An exposed leucine lay at the heart of a mostly helical, largely hydrophobic site on the target, the ERAP1-like C-terminal domain-containing protein of Dictyocaulus viviparus. A 73-residue minibinder set its beta strands against this site. All structures and binding effects described here were computed, and none was measured.

Target sequence: MEGGDKFEQLFEEEVMAKCNKDNDVASQCVNIAAPLRPLAYCYGVKKGGQEAFDKVLQFYSIEKVQVEKSYLLKALGCSNDAGTLKSLLLLSLNRTASVIRPQDTSVVFRSVSKNPVGLKFMFSFLMEKARYIMGRFRAIQLLFFFG

Starting binder sequence: MEEIRRILGDAYFIMYDDDGEMYLLYITDYGHFVLVNPFSGEIHMEASNGELYEFDANDPDDVKEVDRLVKQN

Folding the sequences together gives this model.
């Protein structure tokens, strides 16, 4: 995707370098123009590994401005690591940990379904879930994303 | 079936069981997984407490219960 290096640079400069405290709030600290924030967060997570992912997750967990919280949540699904996306899906369902709000679970699944890195795990997980619910499900699966 | 569609939104996946029956898979905002046969109206879901339920989309009382379950944590 063209322009990804620019957005990654904005993320590194304005988030990782300047908003690196554990209690920094994205809407109060991040000095990136609002129209650029979704892509900056997404490319930051995509390119910045676990450190970037953990930072955006920390931002999400304490963010109170709903538009900003939505940007941060969707960016978590941009990870380029299959293990990280697996953990994100499981975290979104973990009611004891309560890191991801229950109403945000569907956004996590939709975001990961659009990311080819996480897609294989997501299908395997959904097939196992369907088998659990139905009791005798041994599907010939057919893939259809959002209609 | 139309009311169930309004309650659950868009299906995420189409799946087939061992007998070739079609089920639409929905994932609710609270992470409930719901399988609906669009022809028979058969509904299978997991509630937030892990319990498994069967409902009939043609039964208005069942439709109300599905609506209640998917809108509560």
């Amino acid at each position: 995707m063209e322009g990804g290096d620019k957005f990654e640079q904005l993320f590194e400069e304005e988030v990782m370098a300047k908003c690196n405290k554990d209690n920094d709030v994205a809407s109060q600290c991040v000095n990136i123009a609002a129209p650029l924030r979704p892509l900056a967060y997404c490319y930051g997570v995509k390119k910045g590994g676990q450190e970037a992912f953990d930072k955006v997750l920390q931002f999400y967990s304490i963010e109170k401005v709903q538009v900003e919280k939505s940007y941060l949540l969707k960016a978590l699904g941009c990870s380029n690591d299959a293990g990280t996306l697996k953990s994100l899906l499981l975290l979104s369902l973990n009611r004891t940990a309560s890191v991801i709000r229950p109403q945000d679970t569907s956004v996590v699944f939709r975001s990961v379904s659009k990311n080819p890195v996480g897609l294989k795990f997501m299908f395997s997980f959904l097939m196992e879930k369907a088998r659990y619910i139905m009791g005798r499900f041994r599907a010939i699966q057919l893939l259809f994303f959002f209609g | 079936m139309e009311e169930i569609r309004r309650i659950l939104g868009d299906a995420y996946f189409i799946m087939y069981d061992d007998d070739g029956e079609m089920y639409l898979l929905y994932i609710t905002d609270y992470g409930h997984f719901v399988l609906v046969n669009p022809f028979s109206g058969e509904i299978h879901m997991e509630a937030s407490n892990g319990e498994l339920y069967e409902f009939d989309a043609n039964d208005p009382d069942d439709v109300k219960e599905v609506d209640r379950l998917v809108k509560q944590n």

The leucine was the target's L126, covered by the binder's F13, M15, L25 and F33. Nearby, the binder's Y23, L35 and H44 met the target's M134. Below, residues numbered up to 73 belong to the binder, and higher numbers to the target. Each mutant was made from, and compared with, the best design so far, called the reference.

The mutant combining M15->W, L25->V and F33->T was predicted to bind far more weakly. All three original side chains touched the target's L126, and F33 also reached L93, F109, F125 and K129. The mutant could not be placed reliably. Crowding one part of this hydrophobic cluster while hollowing out others is a plausible cause, but no single change could be blamed.

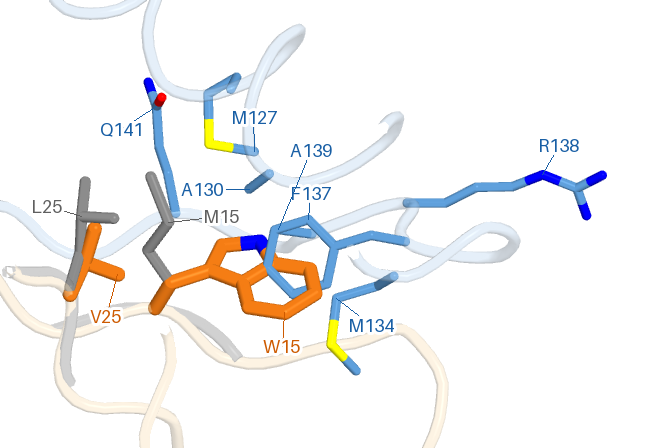
M15->W and L25->V are overlaid on the reference pose near target M127, A130 and M134, with old side chains gray, new ones orange and target residues blue. Throughout, dashed lines are the polar contacts of just the one model drawn; some don't hold up in repeat predictions, and the text doesn't count them.

Y12->P was predicted to improve binding. The loop tyrosine had hydrogen-bonded to the target's R110 and rested against it, whereas proline only grazed F145. Strand 1 adjusted, however: F13 traded target F145 for F144, I14 picked up F145, and M15 reached L142. Proline restricts the backbone, so it may have helped by positioning that strand. This mutant became the reference.

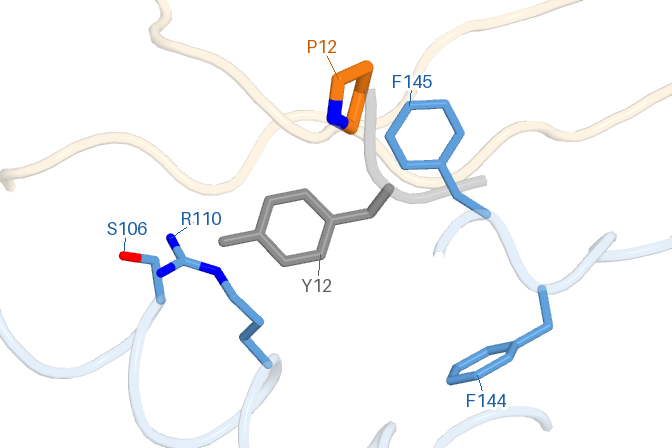
Y12->P is shown with target S106, R110, F144 and F145.

With L35->F and H44->Y, predicted binding was much weaker. L35 on strand 3 and H44 on strand 4 had both leaned on the target helix carrying M134. No dependable pose emerged, so crowding by the larger rings remained a guess.

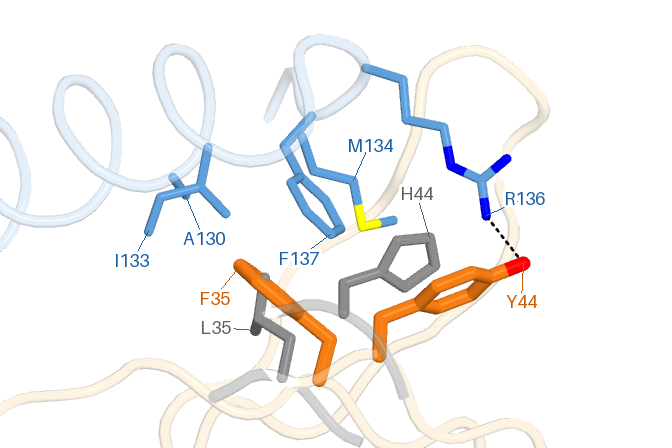
L35->F and H44->Y are shown beside target A130, I133, M134 and F137.

Together, D17->Q and E46->Q were expected to reduce affinity. D17 had hardly engaged the target, while Q17 hydrogen-bonded to the R136 backbone and lay against F137. On strand 4, the salt bridge from E46 to target K129 became a hydrogen bond from neutral glutamine. Losing that charge pair, along with packing by I27 and F33, may have outweighed the gains.

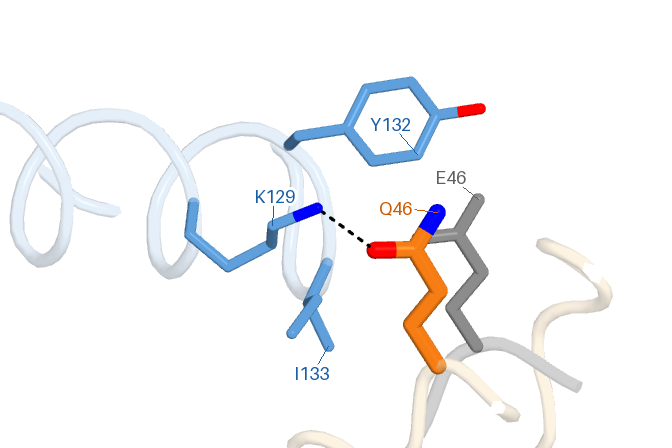
E46->Q is shown with target K129, Y132 and I133.

The pair L25->N and G31->R was predicted to impair binding severely. L25 had contacted the target's L126, and G31 had just brushed P102. The mutant had no trustworthy pose. Burying a polar amide among hydrophobic groups is usually costly, and arginine needs far more room than glycine, so either change could have been responsible.

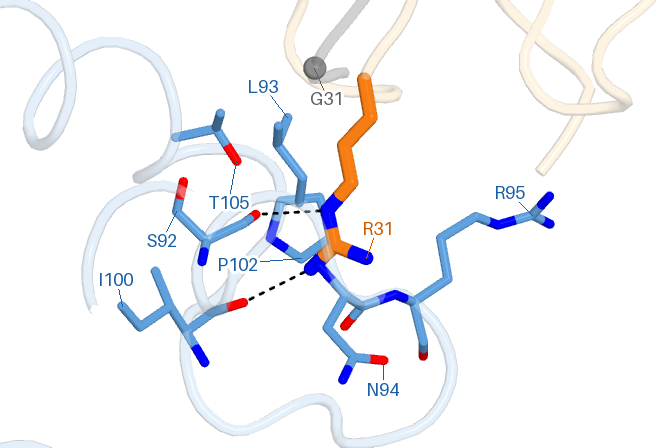
G31->R is shown near target L93, R95, P102 and T105.

A mutant carrying A11->P and L52->K was predicted to bind more weakly. P11 kept alanine's contact with target F146 and added packing and a backbone hydrogen bond to R110. K52, on strand 5, stayed against target Y132 and hydrogen-bonded to its backbone. These apparent gains did not explain the result.

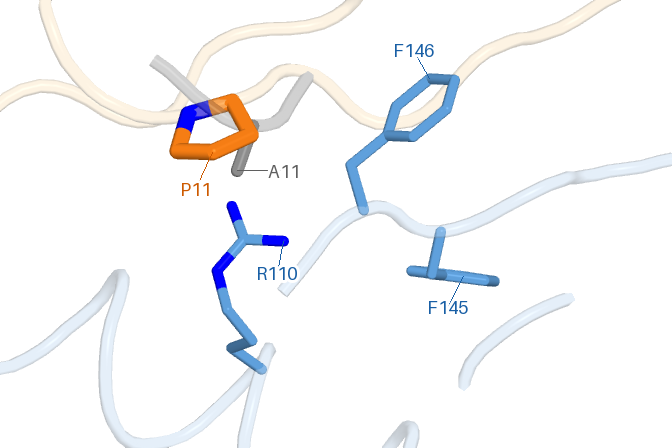
A11->P is shown with target R110, F145 and F146.

On its own, H44->Y was predicted to be neutral. Tyrosine kept histidine's contact with target M134 and extended to F137 and R138. Meanwhile, strand 1 lost contacts, including a backbone hydrogen bond between I14 and target L143. Gains and losses may have cancelled, and the change was not kept.

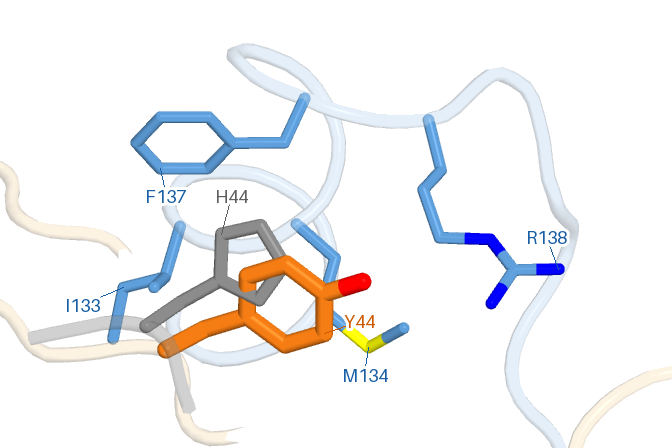
H44->Y is shown beside target I133, M134, F137 and R138.

M15->F was predicted to be deleterious. Methionine had fitted among the target's M127, A130, I140 and L142. Phenylalanine gave up A130 and I140 for L126 and F144, while the binder's F33 lost touch with L126. A flexible chain may follow this surface better than a rigid ring.

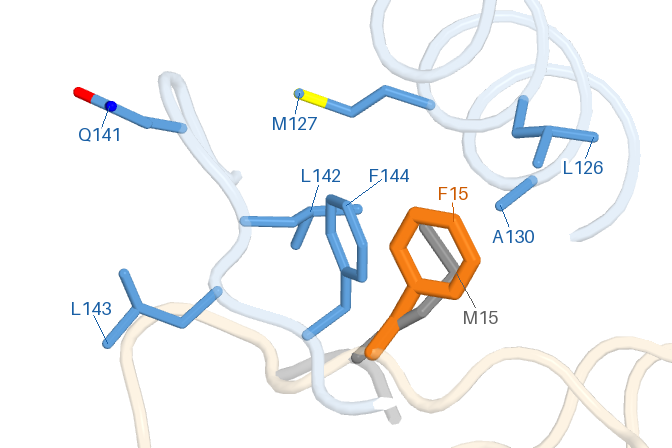
M15->F is shown among target L126, M127, A130, L142 and F144.

G50->L was expected to reduce affinity sharply. This strand 5 glycine had only skimmed the target's Y132, and the mutant's placement was uncertain. Glycine can adopt backbone angles that strain other residues, so the damage may have been to the binder's own shape.

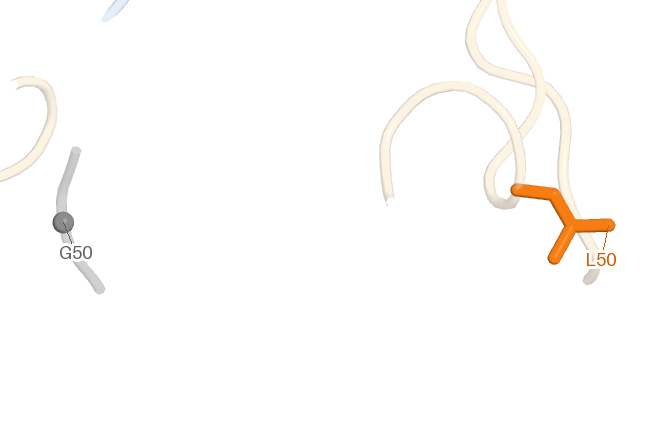
G50->L is overlaid on the reference pose, with no target residue near enough to draw.

With A11->E, Y30->N and N73->D, predicted binding was stronger. Where alanine had touched target F146, E11 formed a salt bridge and a backbone hydrogen bond with R110. N30, like the tyrosine before it, lay at the fringe of target R95 and P102, and position 73 had no lasting contact in either form. The new charge pair is the likeliest explanation, although no mutant isolated it. All three changes entered the reference.

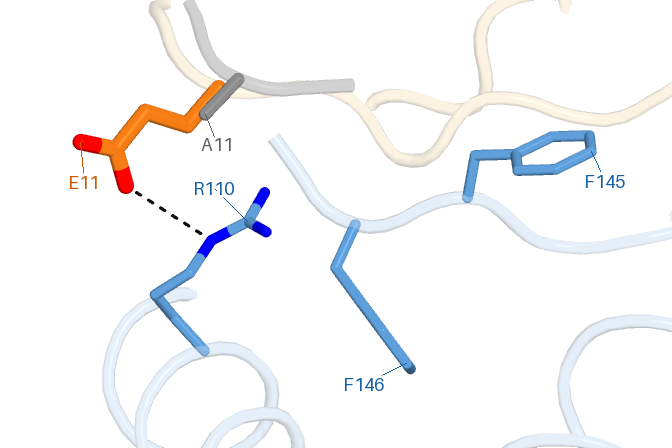
A11->E is shown with target R110, F145 and F146.

L35->F alone was predicted to bind far more weakly. The ring retained leucine's contacts with target A130 and M134 and added I133, but F13 lost target L126 and F146, and M15 lost A130. Extra bulk here may have levered strand 1 away, which could also account for the earlier result with L35->F and H44->Y.

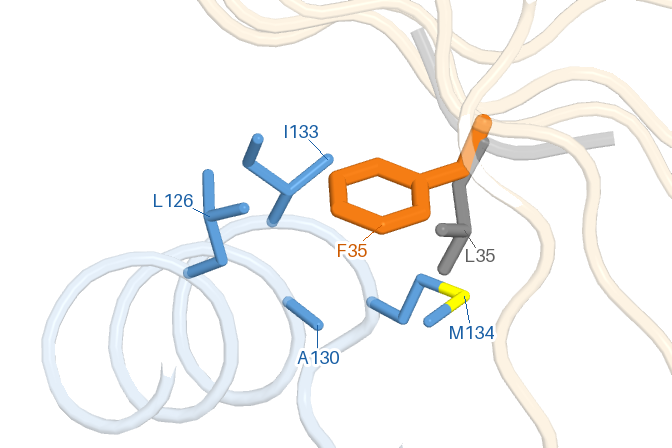
L35->F is shown against target L126, A130, I133 and M134.

Repeated in the updated reference, M15->F was predicted to impair binding greatly. Position 15 kept target L126 and L142 and gained M127, but lost A130 and F144. The binder's F13 and F33 also shed packing. In both backgrounds, then, the ring left A130 and appeared to disturb its hydrophobic neighbors.

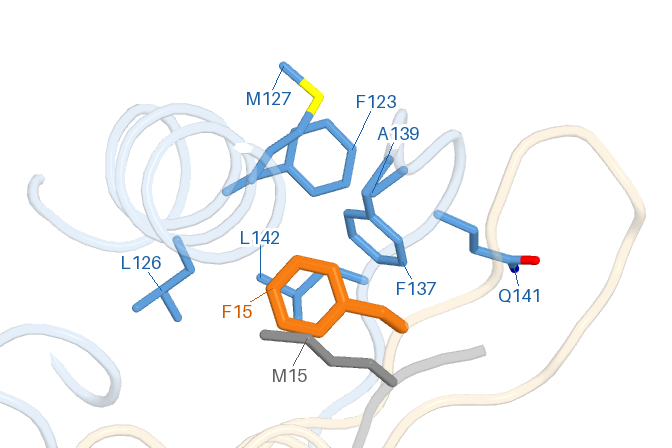
M15->F is shown near target F123, L126, M127 and L142.

The mutant with H44->Y and E54->R was predicted to bind more tightly. Y44 held on to target M134 and exchanged I133 for F137. R54 also settled against F137, whereas glutamate had made no steady contact. Both a tyrosine ring and arginine's flat, positive end suit an aromatic partner, which may explain the gain. Elsewhere, the N30 backbone acquired a hydrogen bond to target R95. Both changes were carried forward.

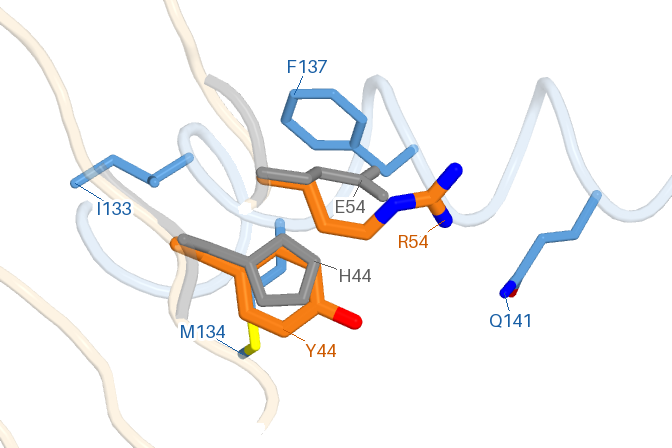
H44->Y and E54->R are shown with target I133, M134, F137 and Q141.

T28->W was predicted to be strongly deleterious. The strand 2 threonine had made only glancing contact with target P102, and no reliable pose was found for the mutant. The contacts offered no explanation, though the large indole may simply not have fitted.

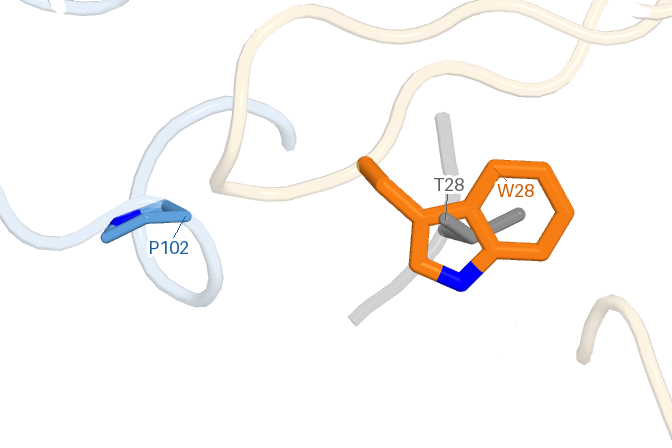
T28->W is overlaid on the reference pose beside target P102.

Combining Y23->W, Y44->H and E46->L was expected to reduce affinity greatly. Both tyrosines had rested on target M134, Y44 had also met F137, and E46 had paired with K129. Leucine cannot form that salt bridge, but with three changes and no credible pose, its share of the loss was unknown.

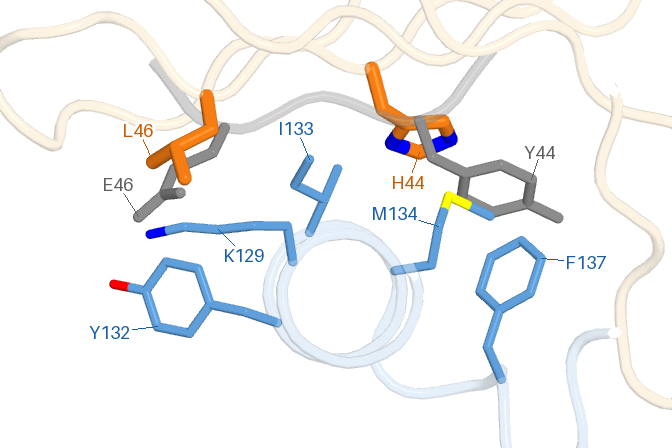
Y44->H and E46->L are shown near target K129, I133, M134 and F137.

After the single reversal Y44->H, predicted binding was weaker. Histidine kept target M134 but not F137, and the pose shifted: L52 lost R136 and F137, and R54 lost F137 too. Since tyrosine had been neutral in an earlier design lacking R54, its value seemed to depend on context, perhaps on a shared grip around F137.

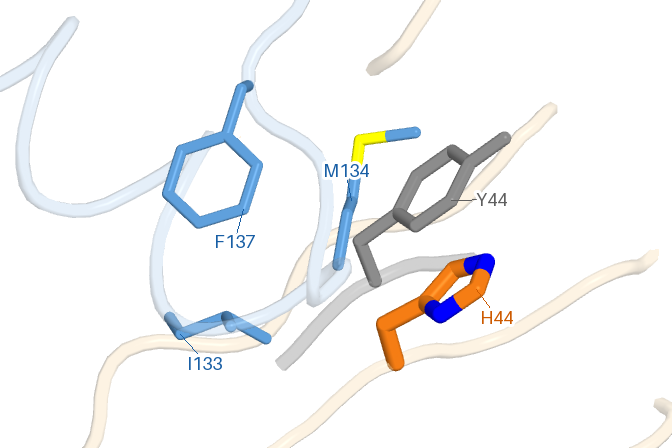
Y44->H is shown with target I133, M134 and F137.

The combination of M15->A, Y23->L and E51->L was predicted to impair binding. A15 touched target F144 in place of M127 and A130, L23 still met M134, and L51 lost glutamate's faint contact with R136. The hydrogen bond from N30 to target R95 also disappeared. Alanine may have underfilled the methionine's space, but the changes were not separated.

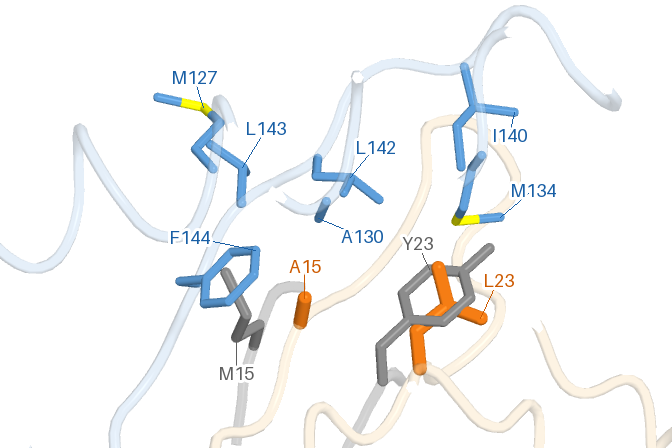
M15->A and Y23->L are shown among target M127, A130, M134 and F144.

The best design overall therefore carried A11->E, Y12->P, Y30->N, H44->Y, E54->R and N73->D. It was predicted to bind far more tightly than the starting binder, and its interface was modelled with confidence.

Final binder sequence: MEEIRRILGDEPFIMYDDDGEMYLLYITDNGHFVLVNPFSGEIYMEASNGELYRFDANDPDDVKEVDRLVKQD

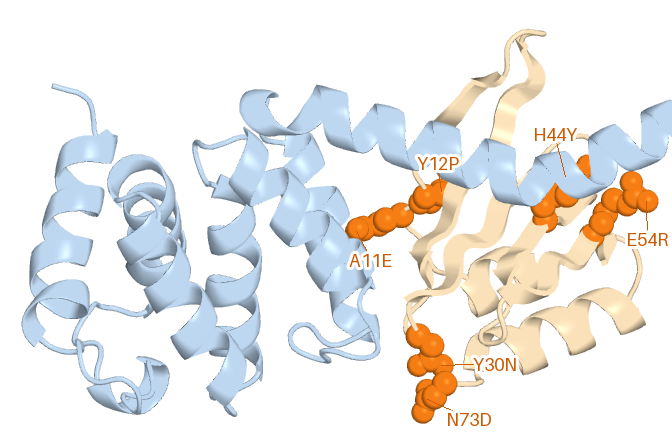
The whole final complex is shown with the target pale blue, the binder pale orange and side chains that differ from the start as orange spheres.

For this target, the predictions favored a closely fitted hydrophobic center. The binder's F13, L25 and F33 covered target L126, I27 met F109, and flexible M15 and moderately sized L35 lay against A130. Further along, Y23 and Y44 rested on target M134, while aromatic Y44, aliphatic L52 and cationic R54 gathered around F137. At the edges, the favored design had acidic residues at 11 and 46 facing target R110 and K129, with proline at 12 and glycine at 50.

The predictions argued against phenylalanine at binder positions 15 and 35, tryptophan at 28 and leucine at 50. Less directly, because the evidence came from combined changes, they discouraged smaller or polar residues at 25 and 33 and removal of the charge at 46. An added contact was a poor guide by itself, and had to be weighed against what the rest of the interface gave up.